The target is the phosphotransferase system (PTS) EIIB protein from Arcanobacterium.

Target sequence: MNELAEDFVLGLGGAENIIEAVPAYTRIRIEVGSIGAVNEDLLRAAGAHGVVRQKHYIQLIVGPSADELARAICDLIVA

Starting nanobody, numbered sequentially along the chain: QVQLVESGGGLVQAGGSLRLSCAASGSISTKGVGGWYRQAPGKERELVAAILRTDRTAYADSVKGRFTISRDNAKNTVYLQMNSLKPEDTAVYYCNFQLLRRLLGVNVLETYWGKGTPVTVSS

The two are predicted to dock like this:
Amino acid sequence: MNELAEDFVLGLGGAENIIEAVPAYTRIRIEVGSIGAVNEDLLRAAGAHGVVRQKHYIQLIVGPSADELARAICDLIVA
Amino acid sequence: QVQLVESGGGLVQAGGSLRLSCAASGSISTKGVGGWYRQAPGKERELVAAILRTDRTAYADSVKGRFTISRDNAKNTVYLQMNSLKPEDTAVYYCNFQLLRRLLGVNVLETYWGKGTPVTVSS
Repeated sequence: MNELAEDFVLGLGGAENIIEAVPAYTRIRIEVGSIGAVNEDLLRAAGAHGVVRQKHYIQLIVGPSADELARAICDLIVA
Repeated sequence: QVQLVESGGGLVQAGGSLRLSCAASGSISTKGVGGWYRQAPGKERELVAAILRTDRTAYADSVKGRFTISRDNAKNTVYLQMNSLKPEDTAVYYCNFQLLRRLLGVNVLETYWGKGTPVTVSS
């Protein structure tokens, strides 16, 4: 989980670009500082089945491990 | 400090093959994302291939099935095997490493670029 979460954090533009990650069912809604720093190709390679972009939000479709993955991502953004 | 040294570029005929190498100083390639980007004259730099910390890979659609990215952790090196080369593959190829480094209590994204290695594919 930690290695996978690191791949997602790197695809999201680094820990400093991630404001919040909230899981819901099979998705993670991620608020980012800069949408331009998000790399969808890396997110799909890391295991996202889908990536939905909005102005400052990314929704990752990751499946049943969404809660565990969101927690791991949040652990990487906390100092 | 991390220093990236690219090699393997050059002139090759269409249908030929080249293998690019990117050697990193230090021990960071196994803890981050390695990648290759290219920039042709008058065009924006584009992602060609990436290899993730989990060894998962991503490829540009234009190179899928022809190019293979790989990594040798013992040599701290990322490779790009380029087969069935076409004139449109002509560009300067740059290696890239991205990693999270814990600095002053926070995880910071660090990005490193090579100087680039030119590849020319003649018809």

Nobody has measured binding here, and every structure and outcome below comes from a prediction model.

## Position 53

The first mutant swaps R to I at position 53, in the binder's CDR2, and predicted binding improves greatly. R53 lies against the target's E3 and E6, forming a salt bridge with E6 and a backbone hydrogen bond to D7. I53 gives up the salt bridge, keeps the rest and also reaches the target's L10. Despite the acidic surroundings, covering that greasy leucine seems to be worth more than pairing charges. This mutant becomes the best design so far.

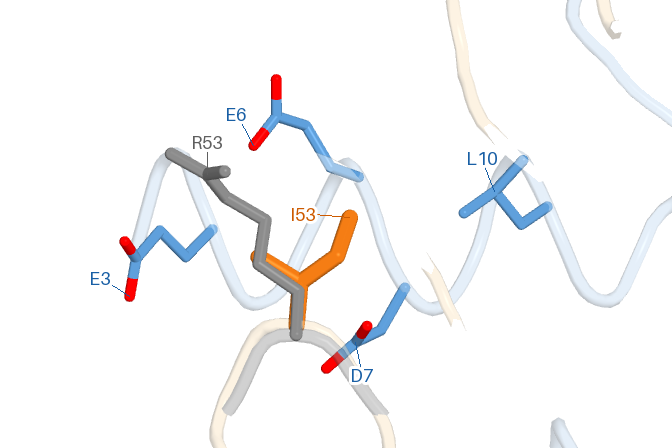
R to I at position 53 beside target E3, E6, D7 and L10, with the old side chain gray, the new one orange and the target's residues blue. Each close-up shows one of several predicted models, with close polar atoms joined by dashes; the text follows the consensus of the predictions, so the two can differ.

## Positions 56, 99, 100 and 107

This mutant swaps R to H at position 56 in CDR2, plus L to V at 99, L to F at 100 and N to D at 107 in CDR3. As far as predicted binding goes, the set is very detrimental. H56 and D107 lose their predecessors' hydrogen bonds to the target backbone, at A46 and L76 respectively. V99 drops a faint contact with target L10, while F100 covers the same E6, V9 and L10 as the leucine. The lost hydrogen bonds are plausible culprits, though no single swap can be blamed.

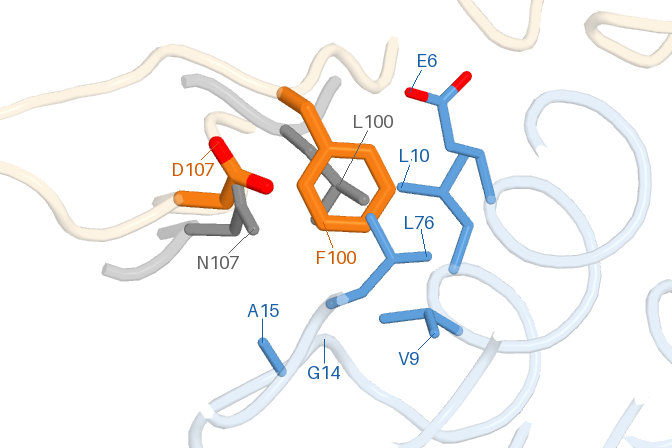
L to F at position 100 and N to D at 107, with target E6, V9, L10, G14, A15 and L76.

## Positions 56 and 100

With R to K at position 56 and L to G at 100, the model rates the mutant far worse than the best design so far. K56 preserves the hydrogen bond to the backbone of target A46. Glycine, though, has no side chain to replace L100's contact with target E6, V9 and L10, and it only grazes L10. Uncovering that patch is the likelier cause, although the swaps arrive together.

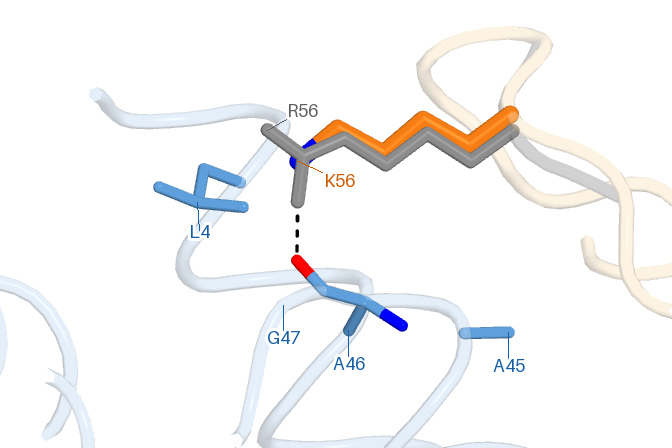
R to K at position 56, with target L4, A45, A46 and G47.

## Positions 54 and 56

Carrying T to S at position 54 and R to S at 56, the predicted complex appears less stable than the best design so far. S54 keeps threonine's hydrogen bonds to target D7 but loses its snug fit against E3, L4 and D7. S56 no longer bonds to the backbone of target A46 and only brushes A45. Both side chains shrink, and CDR2 probably covers too little as a result.

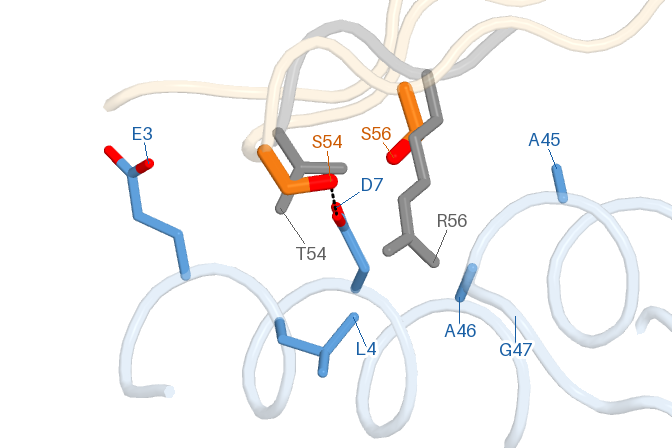
T to S at position 54 and R to S at 56, with target E3, L4, D7, A45, A46 and G47.

## Position 106

After V to L at position 106 in CDR3, predicted binding remains comparable. Either side chain just skims A79, the target's last residue, so the extra carbon finds little to do. The binder keeps V106.

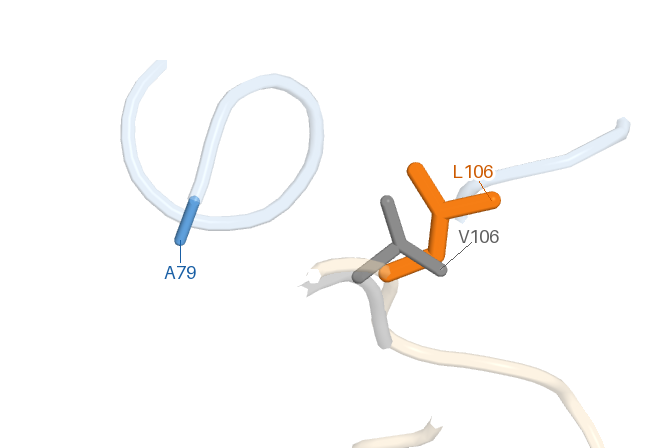
V to L at position 106, with target A79.

## Position 107

As far as modelled binding goes, N to D at position 107 on its own is detrimental. N107 hydrogen bonds to the backbone of target L76, whereas D107 makes a backbone-to-backbone bond with A15 instead. Asparagine's amide can donate a hydrogen bond to a carbonyl and aspartate's charged side chain cannot, which may explain the loss. I53 is still the only change carried forward.

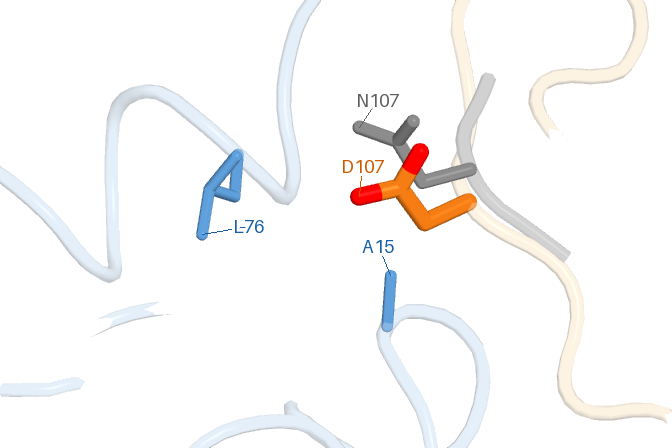
N to D at position 107, with target A15 and L76.

## Positions 56 and 98

Swapping R to N at position 56 and Q to L at 98, in CDR3, gives a better prediction than the best design so far. N56 trades arginine's contacts with target A45 and A46 for a hydrogen bond to the A45 backbone. L98, like the glutamine, only lightly touches target L10 and L42, and the binder's I53 now also rests against D7. A compact amide may suit that backbone, and leucine may suit its nonpolar neighbors, but the credit can't be divided. Both swaps are carried forward.

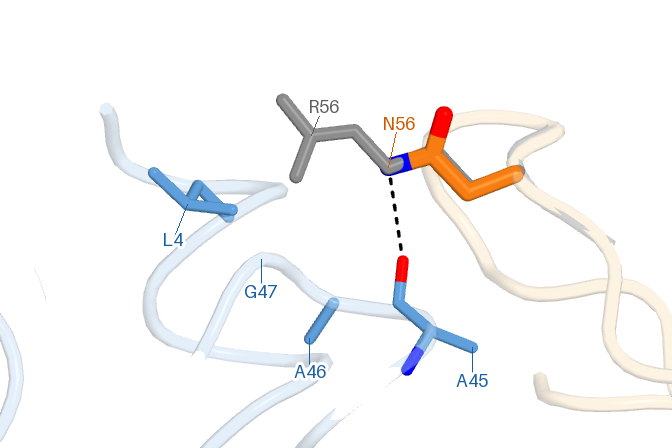
R to N at position 56, with target L4, A45, A46 and G47.

## Position 99

Carrying L to F at position 99, the modelled complex appears as stable as the best design so far. The ring makes only glancing contact with target L10, just as the leucine does, so the added bulk buys nothing visible. L99 stays.

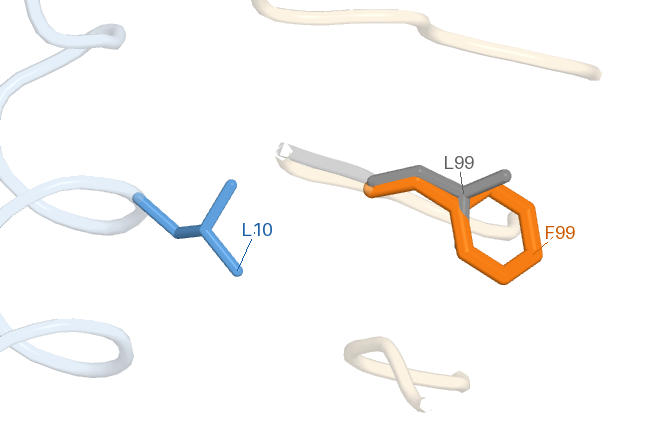
L to F at position 99, with target L10.

## Position 109

Predicted binding after L to H at position 109, in CDR3, remains comparable. L109 leans on target G14. H109 spreads across G13, G14 and E16 and hydrogen bonds to E16 and the G13 backbone, while the binder's V33 loses contact with L10. New hydrogen bonds need not pay, perhaps because they replace bonds to water. The swap is not kept.

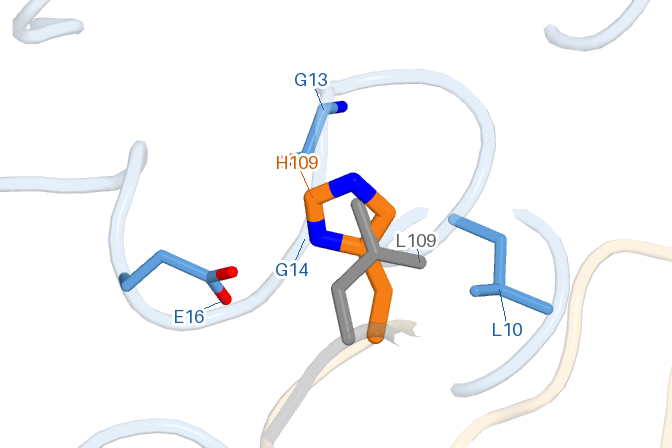
L to H at position 109, with target L10, G13, G14 and E16.

## Positions 33 and 109

For predicted binding, V to I at position 33 in CDR1 together with L to A at 109 is neutral. I33 covers target L10 and L42 just as valine does. A109 has only faint contacts with target L10, G13, G14 and E16, suggesting that a large side chain is dispensable there. Neither swap is adopted.

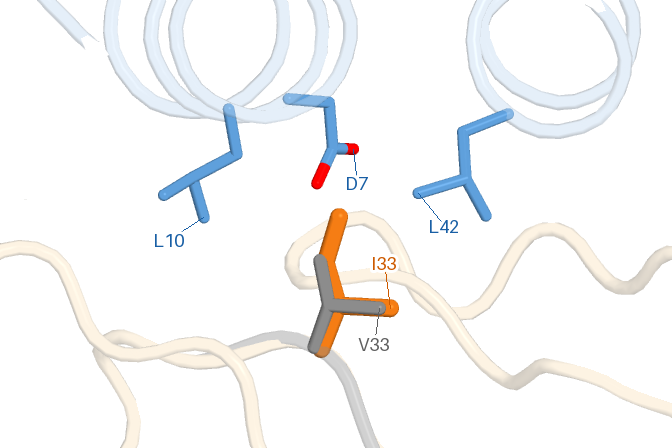
V to I at position 33, with target D7, L10 and L42.

## Position 105

The model rates G to V at position 105, in CDR3, about level with the best design so far. Both residues sit at the fringe of the interface, hardly meeting target A79, so the new side chain has little to cover. G105 remains.

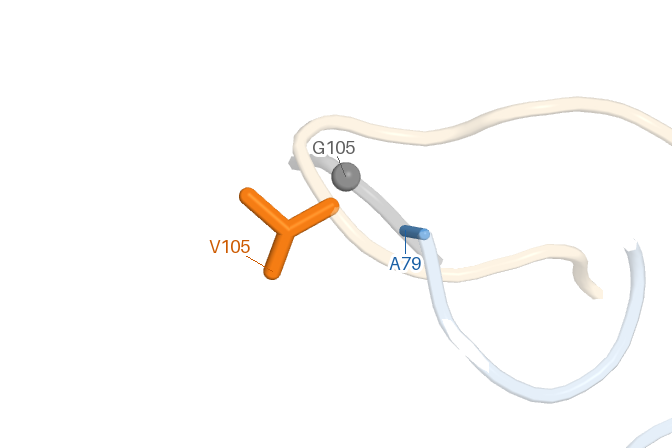
G to V at position 105, with target A79.

## Positions 54, 58, 99 and 109

Carrying T to S at position 54, A to T at 58, L to F at 99 and L to G at 109, the predicted complex appears as stable as the best design so far. Here S54 retains both the hydrogen bonds to target D7 and the contact with E3 and L4, so serine can do this job. T58, in CDR2, settles against target A45, F99 still skims L10, and G109 trades contact with G14 for a backbone hydrogen bond to E16. The binder's I53 loses some contact with D7. Small gains and losses may cancel, and nothing is carried forward.

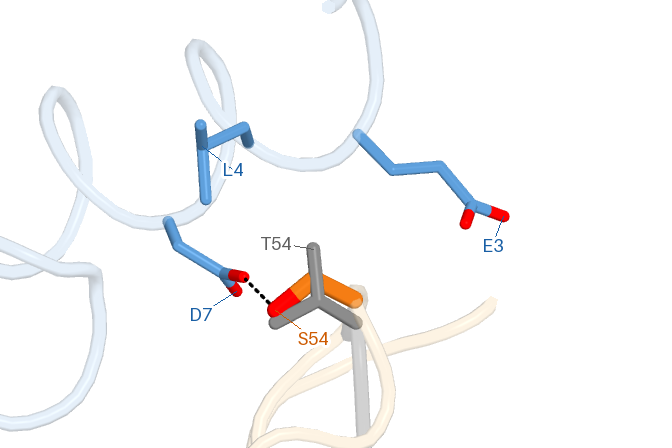
T to S at position 54, with target E3, L4 and D7.

## Positions 52, 53, 100 and 109

After L to I at position 52, I to F at 53, L to F at 100 and L to F at 109, predicted binding deteriorates sharply. The model cannot place this binder reliably, so there are no new contacts to read. The original residues at 52, 53 and 100 together cover much of the target's first helix, including E3, E6, D7, V9 and L10. Reshaping them all at once may spoil the fit.

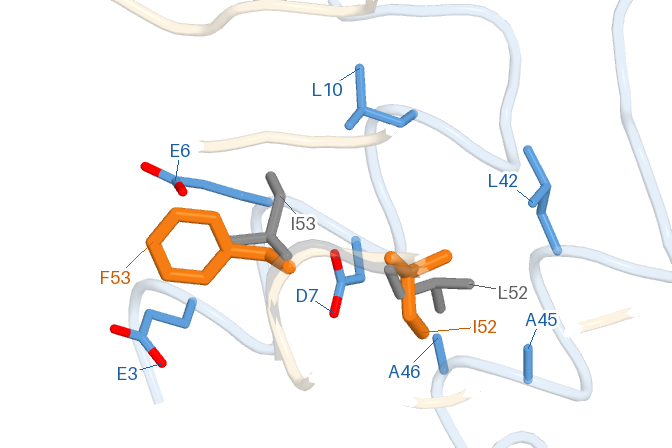
I to F at position 53 and L to I at 52, with target E3, E6, D7, L10, L42, A45 and A46.

## Position 52

As far as predicted binding goes, L to K at position 52, in CDR2, is severely detrimental. L52 nestles between target D7, A45 and A46, and with lysine the model finds no trustworthy arrangement of the complex. The nearby aspartate might look like a partner for a positive charge, but the spot seems to need a nonpolar side chain against the alanines.

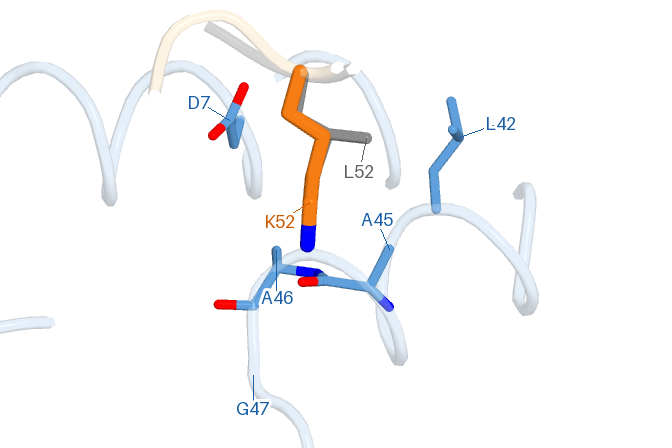
L to K at position 52, laid onto the earlier design's pose, with target D7, L42, A45, A46 and G47.

## Positions 33 and 98

With V to R at position 33 and L to I at 98, the prediction is far worse than for the best design so far. Again, the binder's placement is too uncertain to interpret. V33 normally sits against target L10 and L42, which L98 also brushes. Forcing a long, charged arginine onto those leucines is the likelier problem, though I98 is not tested separately.

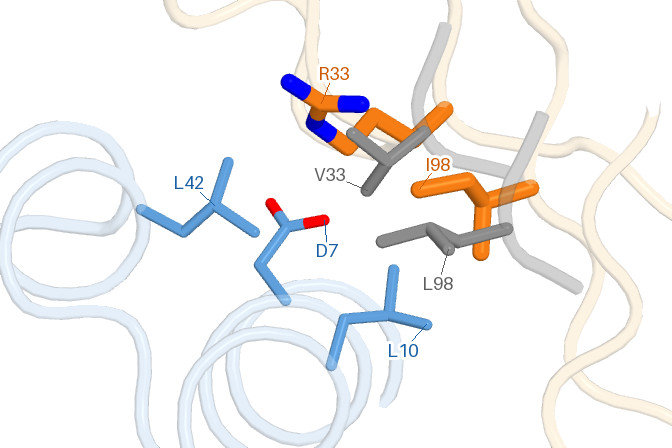
V to R at position 33 and L to I at 98, with target D7, L10 and L42.

## Positions 33, 53, 102 and 107

Carrying V to I at position 33, I to F at 53, R to Y at 102 and N to G at 107, the modelled complex appears much less stable than the best design so far. I33 keeps its hold on target L10 and L42, but F53 loses E3. Y102, in CDR3, leaves target A79 to lie against L76 and hydrogen bond to E6. G107, like the earlier aspartate, gives up the bond to target L76 for a backbone bond with A15, and the binder's L109 slips off G14. Positions 53 and 107 are reasonable suspects, without either being isolated.

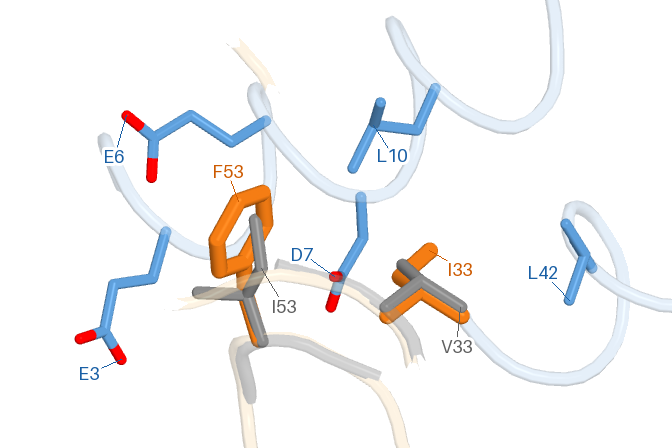
I to F at position 53 and V to I at 33, with target E3, E6, D7, L10 and L42.

## Positions 52 and 58

Predicted binding after L to M at position 52 and A to I at 58 remains comparable. M52 keeps leucine's contacts with target D7, A45 and A46 and adds L42. I58 firms up alanine's slight contact with target D41 and A45. Methionine is long and flexible like lysine but uncharged, which supports the idea that charge is the trouble at 52. The added contact brings no clear gain, and neither swap is kept.

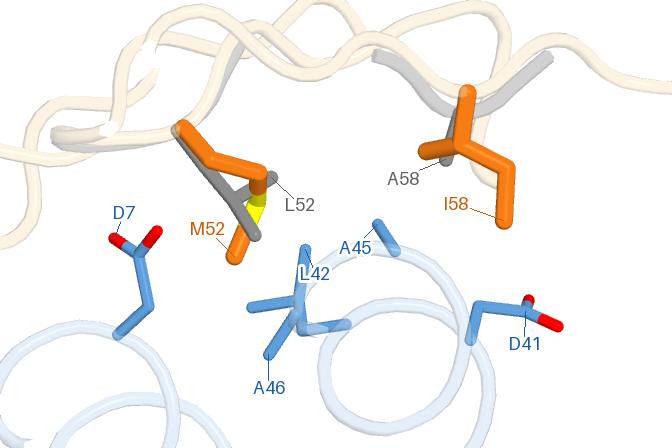
L to M at position 52 and A to I at 58, with target D7, D41, L42, A45 and A46.

## Positions 32, 99, 106 and 109

This mutant swaps G to N at position 32 in CDR1, L to F at 99, V to L at 106 and L to A at 109. As far as predicted binding goes, the combination is beneficial. N32, like the glycine, has no lasting contact with the target, and F99 still only skims L10. L106 now rests on target I77, and A109 trades contact with G14 for a backbone hydrogen bond to E16.

Unchanged binder residues shift too. K31 gains a salt bridge with target E6, N107 adds a backbone bond with A15, and V108 meets E16, while V33 lets go of L10 and L42. F99 and L106 were each neutral alone, and A109 was part of a neutral pair, so the gain may come from N32 or from the loops resettling together. All four swaps are kept.

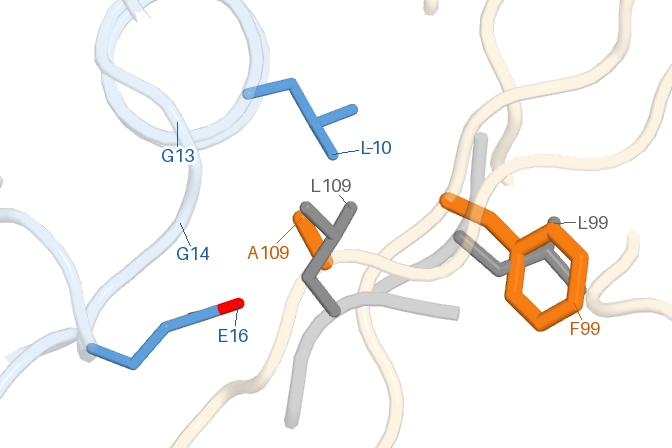
L to A at position 109 and L to F at 99, with target L10, G13, G14 and E16.

## What this target wants

That last mutant is the best overall, with a confidently modelled interface and far better predicted binding than the start. It carries N32, I53, N56, L98, F99, L106 and A109.

Final sequence: QVQLVESGGGLVQAGGSLRLSCAASGSISTKNVGGWYRQAPGKERELVAAILITDNTAYADSVKGRFTISRDNAKNTVYLQMNSLKPEDTAVYYCNFLFLRRLLGLNVAETYWGKGTPVTVSS

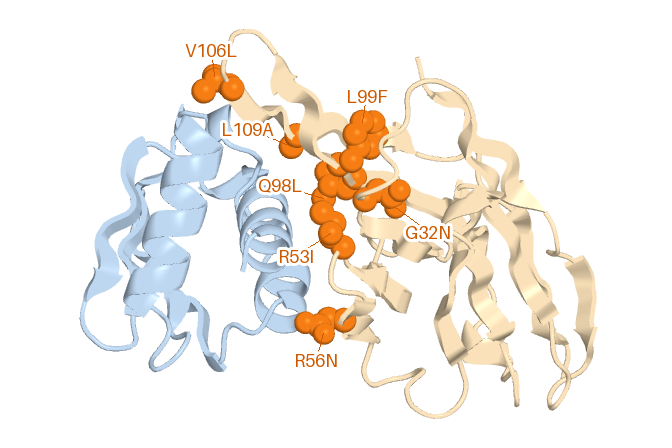
The final complex, with the target pale blue, the binder pale orange and side chains that differ from the start as orange spheres.

The predictions favor nonpolar side chains over the target's first helix and the neighboring A45 and A46. On the binder, that means leucine or methionine at 52, isoleucine at 53, and leucine at 100 to cover target E6, V9 and L10. Valine or isoleucine is tolerated at 33.

Around that core, they favor small, uncharged polar residues: threonine or serine at binder position 54 for target D7, and asparagine at 56 and 107 for the target backbone at A45 and L76. The support for N56 comes only in company with L98. Binder positions 58, 99, 105, 106 and 109 look more forgiving.

The predictions argue against lysine at 52, arginine at 53 and aspartate at 107. With less certainty, since these come only in combinations, they also disfavor arginine at 33, glycine at 100 or 107, and phenylalanine at 53 or 100. The target's acidic residues may invite positive charges, but the favored design keeps its salt bridge out at K31 and fills the core with aliphatic side chains.